# An antibody Fv against a DUF1971 domain-containing protein

Target, a DUF1971 domain-containing protein from Alphaproteobacteria (residues unprefixed): MSDPDIQVSRAQPYRSTPIFDENSLPVALRERHDTKPGVWGLIRVLEGRLKLTILDPLYEAILEPDRPGVVIPQQPHFVTPIGAMKMQVDFYKEPPSTEP

Starting Fv (H: for heavy and L: for light, each chain numbered sequentially): VH: QVQLQESGPGLVKPSETLSLTCSVSGASISDDYWIWIRQPAGKGLEWIGRFGSPDNIKYNPSLRSRVTMSVDTSKNQFSLKLTSVTAADTAVYYCARSEDPDEGSMEADYWGQGTLVTVSS VL: DIQMTQSPATLSASVGDRVSITCRASQSVGSFLAWYQQKPGKAPKLLIYKASTLQSGVPSRFSGSGSGSEFTLTISSLQPDDFAIYYCQQNWDAPYTFGQGTKVEIK

Here is the predicted structure of the unmutated complex.
């Protein structure tokens, strides 16, 4: 039965990292790692620039405040600060929306 | 609730291989990070290593030449092998879990009860 | 390896006292520091992670503070159940090393 008041739920994160800057971003996130099965990551840049490297298939993207990155479950990747920056990762049990 | 149980021989002879298994219930071994930690009698805790995924395993450099960790997903178990043991390897061995999806946080939120392994002839 | 140094080694206090334990890292670990409690014959129990976040089920009398290379665990009103050894652990870079421990004795 379809209820006209039912709205499609937007994906909501169940957990987020602290906000990191180029000095506080831990070593583990700067090296090859992945998320657990069934867990998406939305990498948001709050200030500055951050390079996202996806390892399989190999691809790089420069992330900015208006250009977040998405990692799919178990996708090997790492991030590299480009100068001063601030960032945060949101974790989801379903595909996240990238719209602000 | 998540439960972890270490098993293996309590006595190992010098130069032999210490083998331990951690049986996990209440969670899937593939969902979390899995950790081995040991504690010699009357001493502090030593981190041995952790298993995140087949391509994401880290070992303590002081033990790297002698240590192997592995996972058997069909049995929901993860294992530790430590080769060429000496009396210095006598300790209580704990398996542990990290549920935190933050890839830079490896705190152990659930621990097994621990199993004493004595290296003696 | 990052060395973690705790002080004091032993702390004696009365029920109701406010007690503090410090943990110093040999280099900055950001906020990636955890605190554990271990009672005799038992496994450690996580109290605090990410320096100041209280683990679910841990009494609110426990709190953590600090960042970088110096951290403090505080018990605001010591209870009989708090007699234990306390360990800090850095989670910044592997190997994820522990402090040597602080024994809290109840008078």
């Amino acid at each position: 039965m379809s209820d006209p008041d039912i709205q499609v739920s937007r994906a909501q994160p169940y957990r987020s990292t602290p906000i990191f800057d180029e000095n506080s971003l831990p070593v583990a996130l700067r090296e090859r790692h992945d998320t657990k099965p069934g867990v998406w990551g939305l990498i948001r840049v709050l200030e500055g620039r951050l390079k996202l490297t996806i390892l399989d298939p190999l691809y790089e993207a420069i992330l900015e405040p208006d250009r977040p990155g998405v990692v799919i479950p178990q996708q090997p990747h790492f991030v590299t600060p480009i100068g001063a920056m601030k960032m945060q990762v949101d974790f989801y049990k379903e595909p996240p929306s990238t719209e602000p | 609730q998540v439960q972890l149980q270490e098993s293996g021989p309590g006595l190992v002879k010098p130069s032999e291989t210490l083998s331990l298994t951690c049986s996990v219930s209440g969670a899937s071994i593939s969902d979390d990070y899995w950790i081995w930690i040991r504690q010699p009698a009357g001493k502090g805790l030593e981190w041995i290593g952790r298993f995140g995924s087949p391509d994401n395993i880290k070992y303590n450099p002081s033990l790297r030449s002698r240590v192997t960790m592995s996972v058997d997903t069909s049995k929901n178990q993860f294992s530790l092998k430590l080769t060429s043991v000496t009396a210095a390897d006598t300790a209580v061995y704990y398996c542990a879990r990290s549920e935190d999806p933050d890839e830079g946080s490896m705190e152990a939120d659930y621990w097994g009860q621990g199993t004493l392994v004595t290296v003696s002839s | 390896d990052i060395q973690m140094t705790q002080s004091p080694a032993t702390l004696s206090a009365s029920v109701g006292d406010r007690v503090s334990i410090t943990c110093r890292a040999s280099q900055s670990v950001g906020s990636f520091l955890a605190w554990y409690q271990q009672k005799p014959g038992k496994a450690p129990k996580l109290l605090i992670y990410k320096a100041s976040t209280l683990q679910s089920g841990v009494p609110s009398r426990f709190s953590g503070s600090g960042s970088g290379s110096e951290f403090t665990l505080t018990i605001s009103s010591l209870q009989p159940d708090d007699f234990a050894i306390y360990y800090c652990q850095q989670n910044w870079d592997a190997p994820y090393t522990f402090g040597q421990g602080t024994k809290v004795e109840i008078k």

Every structure and binding effect described here is a computed prediction, not a measurement.

## H:Asp100→Glu / L:Phe32→Tyr / L:Tyr96→Phe

In the starting design, the initial reference, H:Asp100 in CDR-H3 forms a salt bridge with the target's Arg15. L:Phe32 in CDR-L1 rests on Phe20 and Pro26, and L:Tyr96 in CDR-L3 grazes Ala28. Following these replacements, the predicted complex is about equally stable, so the reference stays.

H:Glu100 keeps the bridge and L:Tyr32 the packing, plausibly because charge and ring are conserved. L:Phe96 makes no lasting contact, while H:Pro101 gains a backbone hydrogen bond with Lys36.

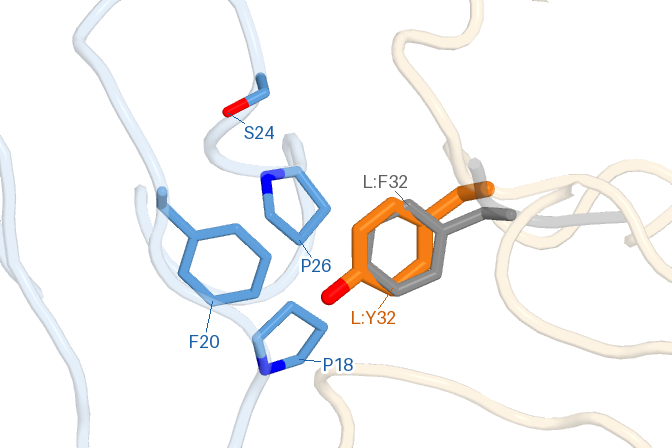
L:Phe32→Tyr beside Pro18, Phe20, Ser24 and Pro26, with the old side chain gray, the new one orange and target residues blue. Dashes in these pictures mark polar contacts in a single prediction; the text counts only contacts that most of the models share.

## H:Tyr33→Ile / H:Ser53→Asp

H:Tyr33 in CDR-H1 lies against Lys36 and hydrogen-bonds to the backbone of Asp34, while H:Ser53 in CDR-H2 bonds to Asp34 itself. The outcome is a predicted loss of binding, and the variant is dropped.

Its placement is uncertain, but chemistry suggests a reason: isoleucine's side chain cannot hydrogen-bond, and aspartate brings negative charge toward Asp34.

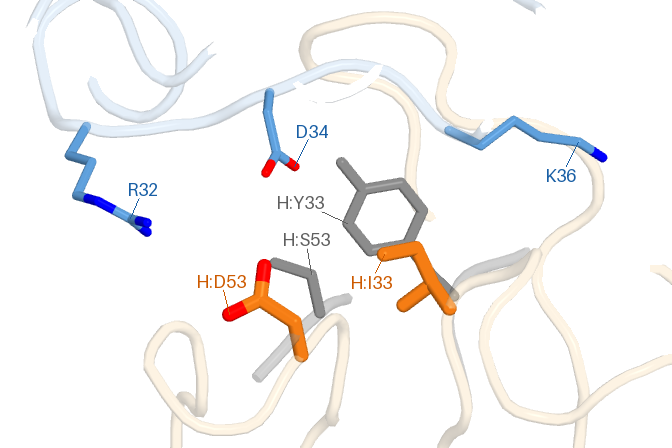
H:Tyr33→Ile / H:Ser53→Asp near Arg32, Asp34 and Lys36.

## H:Asp100→Leu / L:Asp93→Glu / L:Tyr96→Thr

H:Asp100 pairs with Arg15, while in CDR-L3, L:Asp93 leans on Val27 and L:Tyr96 skims Ala28. Here the replacements lower predicted binding, and none is kept.

No reliable arrangement emerges. Leucine cannot form the salt bridge, which may matter, though the light-chain replacements could also contribute.

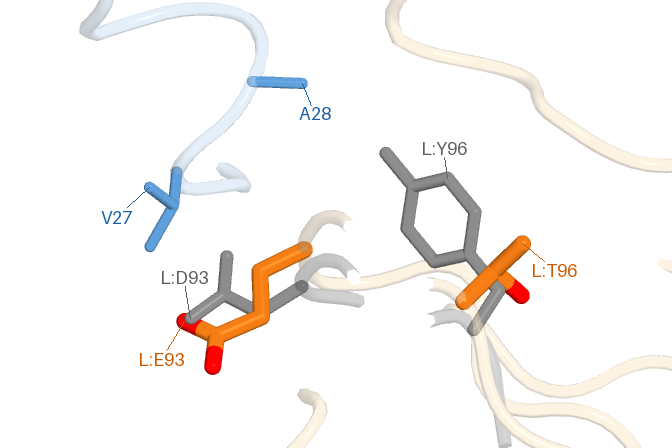
L:Asp93→Glu / L:Tyr96→Thr beside Val27 and Ala28.

## H:Tyr33→Leu / H:Ser53→Arg / H:Asp55→Gly

H:Tyr33 and H:Ser53 hold Asp34, and H:Asp55 in CDR-H2 forms a salt bridge with Arg32. Following these replacements, the modelled complex is less stable, and the reference stands.

The variant has no dependable placement. Leucine and glycine remove polar groups that gripped this target loop, and arginine may be too bulky for the serine's place.

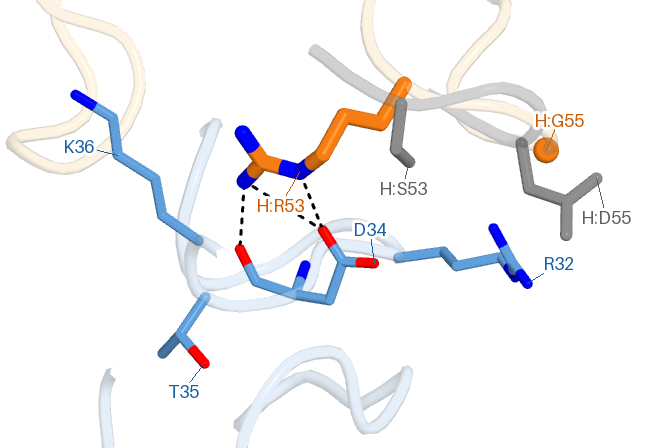
H:Ser53→Arg / H:Asp55→Gly near Arg32, Asp34, Thr35 and Lys36.

## H:Tyr33→Arg / H:Ser53→Asn

H:Tyr33 and H:Ser53 both hydrogen-bond to Asp34, and the tyrosine also touches Lys36. The outcome is a predicted gain in binding, making this variant the reference.

H:Arg33 still lies against Lys36, forms a salt bridge with Asp34 and bonds to the backbones of Asp34 and Thr35. H:Asn53 preserves the bond to Asp34, and H:Pro101 adds a backbone bond with Lys36. Hydrogen-bond donors probably suit this loop's carboxylate and carbonyls, though the two replacements cannot be judged separately.

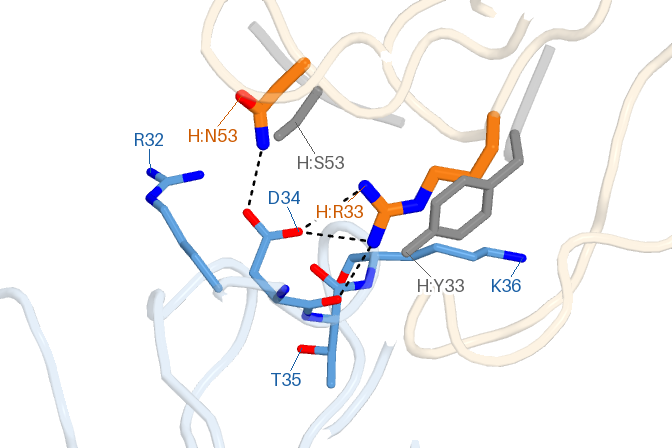
H:Tyr33→Arg / H:Ser53→Asn with Arg32, Asp34, Thr35 and Lys36.

## H:Asp31→His / H:Asp32→Glu / L:Trp92→Phe

In CDR-H1, H:Asp31 brushes Lys36 and Pro37, and H:Asp32 forms a salt bridge with Lys36. L:Trp92 in CDR-L3 covers Ser24, Leu25, Pro26 and Val27. Here the replacements raise predicted binding greatly, and all three enter the reference.

The Fv shifts on the target. H:His31 settles on Pro37, H:Glu32 only grazes Lys36, and L:Phe92 keeps the tryptophan's contacts while adding a backbone hydrogen bond with Val27. H:Asp102 now meets Thr35 and H:Glu103 forms a salt bridge with Arg15, but H:Arg33 loses its polar links to Asp34 and Thr35. The smaller ring may let CDR-L3 sit closer, although the gain belongs to the whole set.

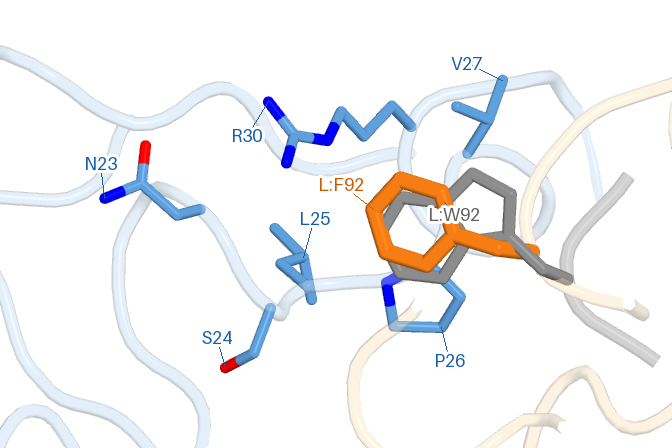
L:Trp92→Phe beside Asn23 through Val27 and Arg30.

## H:Asp100→Pro / L:Phe92→Tyr / L:Asp93→Gly

The backbone of H:Asp100 now hydrogen-bonds to Lys36, L:Phe92 covers Ser24 through Val27, and L:Asp93 touches Val27. Following these replacements, the predicted complex is much less stable, and they are discarded.

The binding mode is unresolved. Proline restricts the backbone and glycine loosens it, so both CDR3 loops may be disturbed, and tyrosine's hydroxyl may fit poorly.

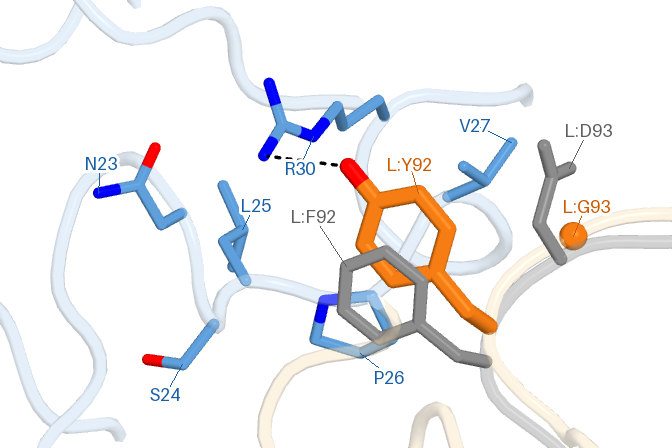
L:Phe92→Tyr / L:Asp93→Gly near Asn23 through Val27 and Arg30.

## H:Glu103→Ser / H:Ser105→Ile

In CDR-H3, H:Glu103 lies against Arg15 and pairs with its charge, whereas H:Ser105 has no lasting target contact. The outcome is a large predicted loss of binding, leaving the reference unchanged.

The variant cannot be placed with confidence. Serine lacks glutamate's reach and charge, a plausible cause, but the branched isoleucine could also distort the loop.

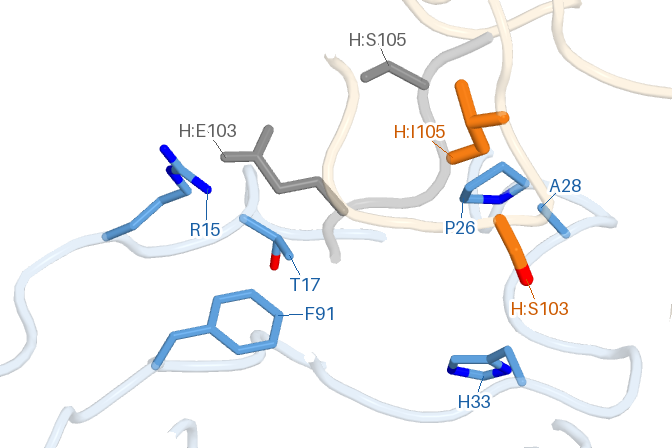
H:Glu103→Ser / H:Ser105→Ile laid onto the reference pose, with Arg15, Thr17, Pro26, Ala28, His33 and Phe91.

## H:Glu103→Leu / L:Asp93→Glu / L:Tyr96→Trp

H:Glu103 engages Arg15, L:Asp93 rests on Val27, and L:Tyr96 lightly touches Ala28. Here the replacements sharply lower predicted binding and are rejected.

No trustworthy structure results. Leucine offers bulk without a polar tip for Arg15, and the larger light-chain residues may crowd CDR-L3.

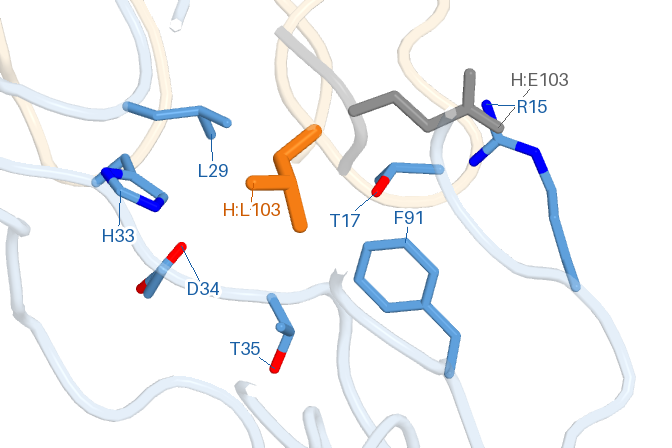
H:Glu103→Leu among Arg15, Thr17, Leu29, His33, Asp34, Thr35 and Phe91.

## H:Asp55→Gly / H:Glu103→Ser

H:Asp55 makes a backbone hydrogen bond with Arg32 but sits near the like-charged Glu31, and H:Glu103 pairs with Arg15. Following these replacements, the computed complex is far less stable, so the reference remains.

H:Gly55 loses steady contact and H:Ser103 scarcely reaches Arg15. Any relief of repulsion from Glu31 seems outweighed by the lost interactions.

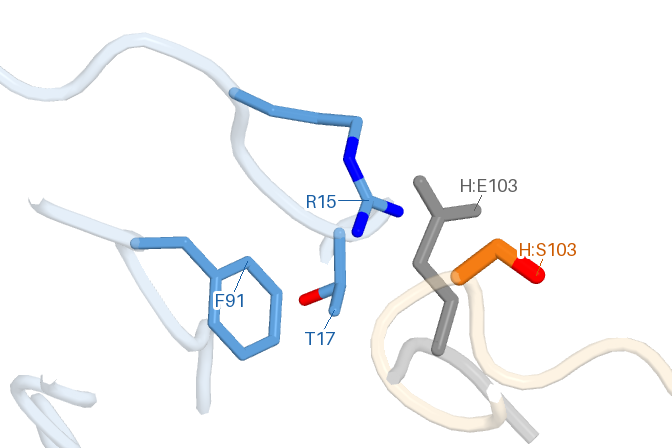
H:Glu103→Ser near Arg15, Thr17 and Phe91.

## H:His31→Asp / H:Asp100→Thr

H:His31 rests on Pro37, and H:Asp100 bonds to Lys36 through its backbone. The outcome is a steep predicted loss of binding, and neither replacement is retained.

The restored H:Asp31 only skims Lys36 and Pro37, while H:Thr100 keeps the backbone bond. The Fv shifts: H:Arg33 regains its links to Asp34 and H:Pro101 meets Arg15, but H:Glu103 loses its salt bridge. This resembles the earlier arrangement, suggesting that His31, Asp100 or both on the heavy chain support the newer one.

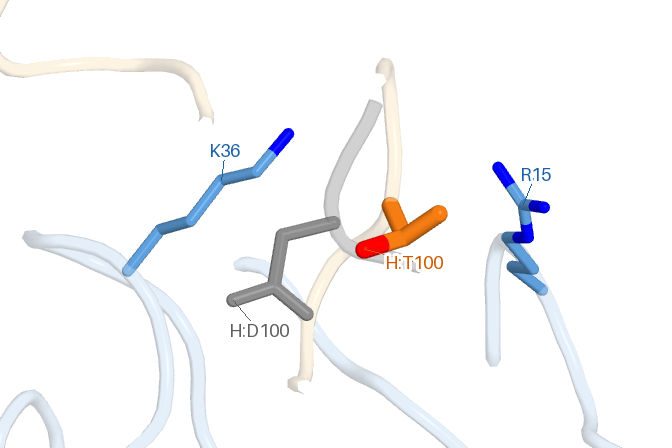
H:Asp100→Thr near Arg15 and Lys36, with the reference laid onto the new pose.

## H:Pro54→Ile / H:Asp100→Glu / L:Phe92→Trp

H:Pro54 in CDR-H2 sits against Ala28 and Glu31, H:Asp100 bonds to Lys36, and L:Phe92 covers Ser24 through Val27. Here the replacements lower predicted binding substantially and are set aside.

The docking is uncertain. H:Glu100 and L:Trp92 were tolerated earlier but may not suit the shifted arrangement, and removing proline may loosen CDR-H2.

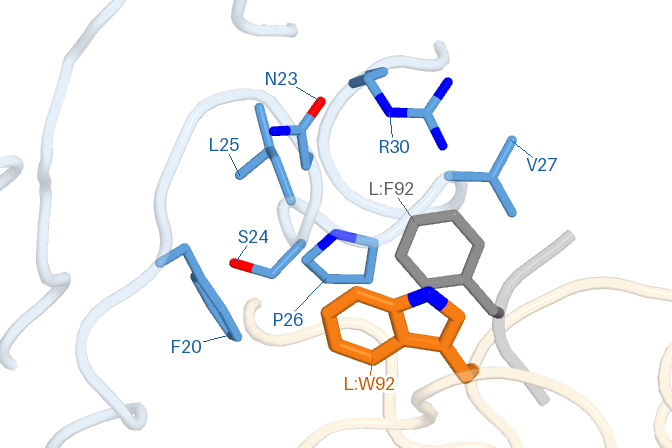
L:Phe92→Trp beside Phe20, Asn23 through Val27 and Arg30.

## H:Asn56→Tyr / H:Glu103→Val / L:Phe92→Leu

H:Asn56 in CDR-H2 grazes Arg32, H:Glu103 pairs with Arg15, and L:Phe92 lies across Ser24 through Val27. Following these replacements, the predicted complex is much less stable, and the reference holds.

No clear binding mode appears. Valine cannot pair with Arg15 and leucine lacks a flat ring to lay against Pro26, so the design may weaken at separate sites.

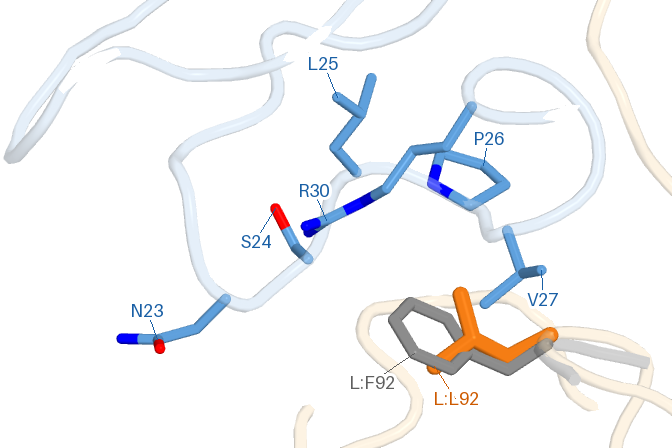
L:Phe92→Leu near Asn23 through Val27 and Arg30.

## H:Glu103→Phe / L:Asp93→Thr

H:Glu103 contacts Arg15, and L:Asp93 contacts Val27. The outcome is a large predicted loss of binding, so the variant is dropped.

Its position on the target is unreliable. An aromatic ring seems no better a substitute for glutamate than the aliphatic side chains, although threonine's share is unknown.

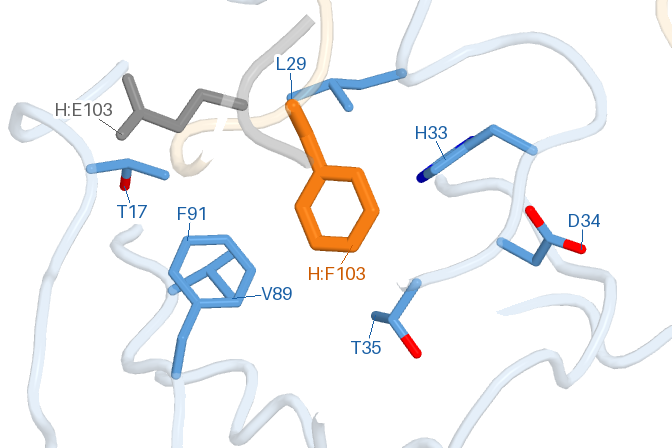
H:Glu103→Phe among Thr17, Leu29, His33, Asp34, Thr35, Val89 and Phe91.

## H:Asp100→Asn / L:Asp93→Glu

H:Asp100 makes its backbone bond to Lys36, and L:Asp93 leans on Val27. Here the replacements lower predicted binding, and neither is adopted.

L:Glu93 still touches Val27, but H:Asn100 loses the Lys36 bond and merely brushes Arg15. Since asparagine has nearly aspartate's shape, charge may help position this loop between the two basic residues.

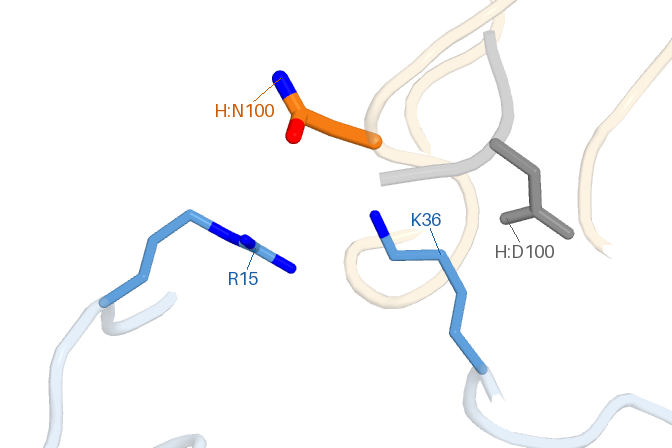
H:Asp100→Asn near Arg15 and Lys36.

## H:Asp55→Gly / H:Glu103→Ser / L:Phe32→Ala

H:Asp55 bonds to the Arg32 backbone, H:Glu103 pairs with Arg15, and L:Phe32 rests on Phe20 and Pro26. Following these replacements, the modelled complex is less stable, and the reference is kept.

H:Gly55 and L:Ala32 make no lasting contact, and H:Ser103 only skims Thr17, Phe20, Leu29 and Phe91. However, H:Asp100 takes up a salt bridge with Arg15 and L:Lys50 meets Pro18. That compensation may explain why the loss is milder than with the two heavy-chain replacements alone.

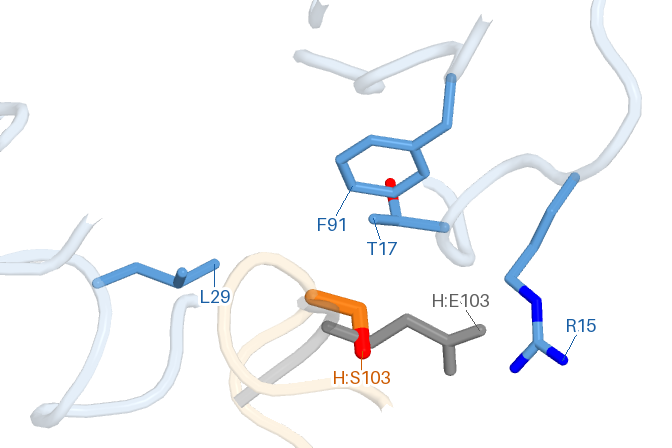
H:Glu103→Ser with Arg15, Thr17, Leu29 and Phe91.

## H:Pro101→Thr / L:Ser31→Asp

H:Pro101 in CDR-H3 hydrogen-bonds to Arg15 through its backbone, and L:Ser31 in CDR-L1 grazes Pro18. The outcome is a predicted gain in binding, and this variant becomes the reference.

H:Thr101 lies against Arg15, while L:Asp31 has no steady target contact. Threonine may let the loop settle more comfortably, but the contacts do not clearly explain the gain.

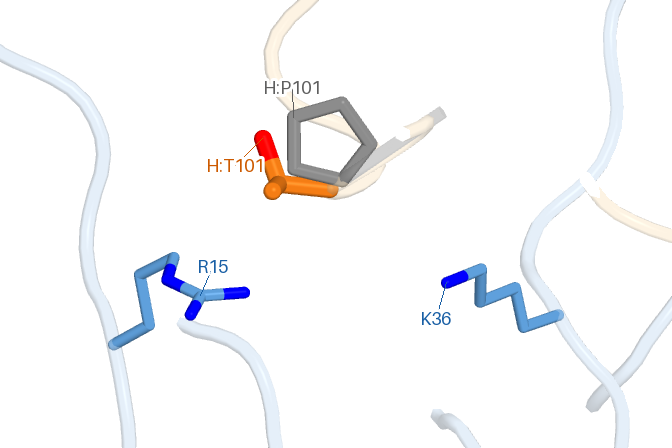
H:Pro101→Thr near Arg15 and Lys36.

## H:Thr101→Pro / H:Glu103→Ser

H:Thr101 rests on Arg15, and H:Glu103 now lies against Arg15 and Thr17 without a salt bridge. Here the replacements sharply lower predicted binding and are not carried forward.

H:Pro101 touches Lys36 instead, and H:Ser103 only brushes Arg15, Thr17, Phe20, Pro26 and Leu29. Losing close contact with Arg15 probably matters, and glutamate's length may count as well as its charge.

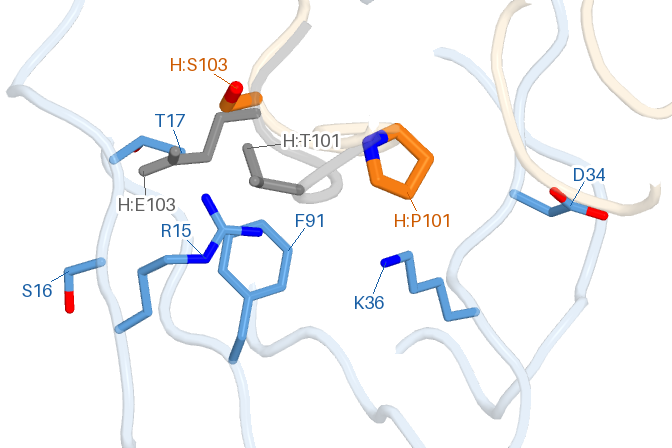
H:Thr101→Pro / H:Glu103→Ser with Arg15, Ser16, Thr17, Asp34, Lys36 and Phe91.

## The final design

The best design carries H:Asp31→His / H:Asp32→Glu / H:Tyr33→Arg / H:Ser53→Asn / H:Pro101→Thr / L:Ser31→Asp / L:Trp92→Phe. Its interface is confidently modelled, and its predicted binding is far better than the starting design's.

Final sequence: VH: QVQLQESGPGLVKPSETLSLTCSVSGASISHERWIWIRQPAGKGLEWIGRFGNPDNIKYNPSLRSRVTMSVDTSKNQFSLKLTSVTAADTAVYYCARSEDTDEGSMEADYWGQGTLVTVSS VL: DIQMTQSPATLSASVGDRVSITCRASQSVGDFLAWYQQKPGKAPKLLIYKASTLQSGVPSRFSGSGSGSEFTLTISSLQPDDFAIYYCQQNFDAPYTFGQGTKVEIK

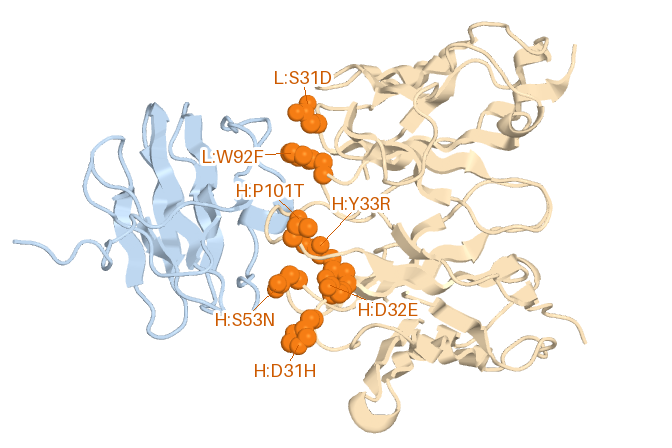
The whole final complex, with the target pale blue, the binder pale orange and side chains that differ from the start as orange spheres.

## What this target wants from a binder

At Arg15, Thr17 and Lys36, the predictions favor an acidic, polar CDR-H3. H:Thr101 and H:Glu103 lie against Arg15, H:Asp100 and H:Asp102 hydrogen-bond with Lys36, and H:Asp102 also touches Thr35 and Phe91. Every variant replacing H:Glu103 fares worse, though each carries other replacements too.

Along Glu31 through Pro37, they favor hydrogen bonding and complementary charge: H:Lys58 pairs with Glu31, H:Asp55 bonds to the Arg32 backbone, H:Asn53 holds Asp34, and H:Glu32 pairs with Lys36 in the final model. H:Pro54 rests on Ala28 and Glu31, and H:His31 on Pro37. H:Arg33 arrives with a predicted gain but is not among the final contacts.

At Phe20 and Ser24 through Val27, they favor aromatic rings, L:Phe32 and L:Phe92, with L:Asp93 alongside Val27.

The predictions disfavor small or hydrophobic residues at H:103, uncharged ones at H:100, aliphatic ones at H:33, glycine at H:55, and departures from phenylalanine at L:92 once the Fv has shifted. Because replacements come in groups, these preferences are inferences from combinations.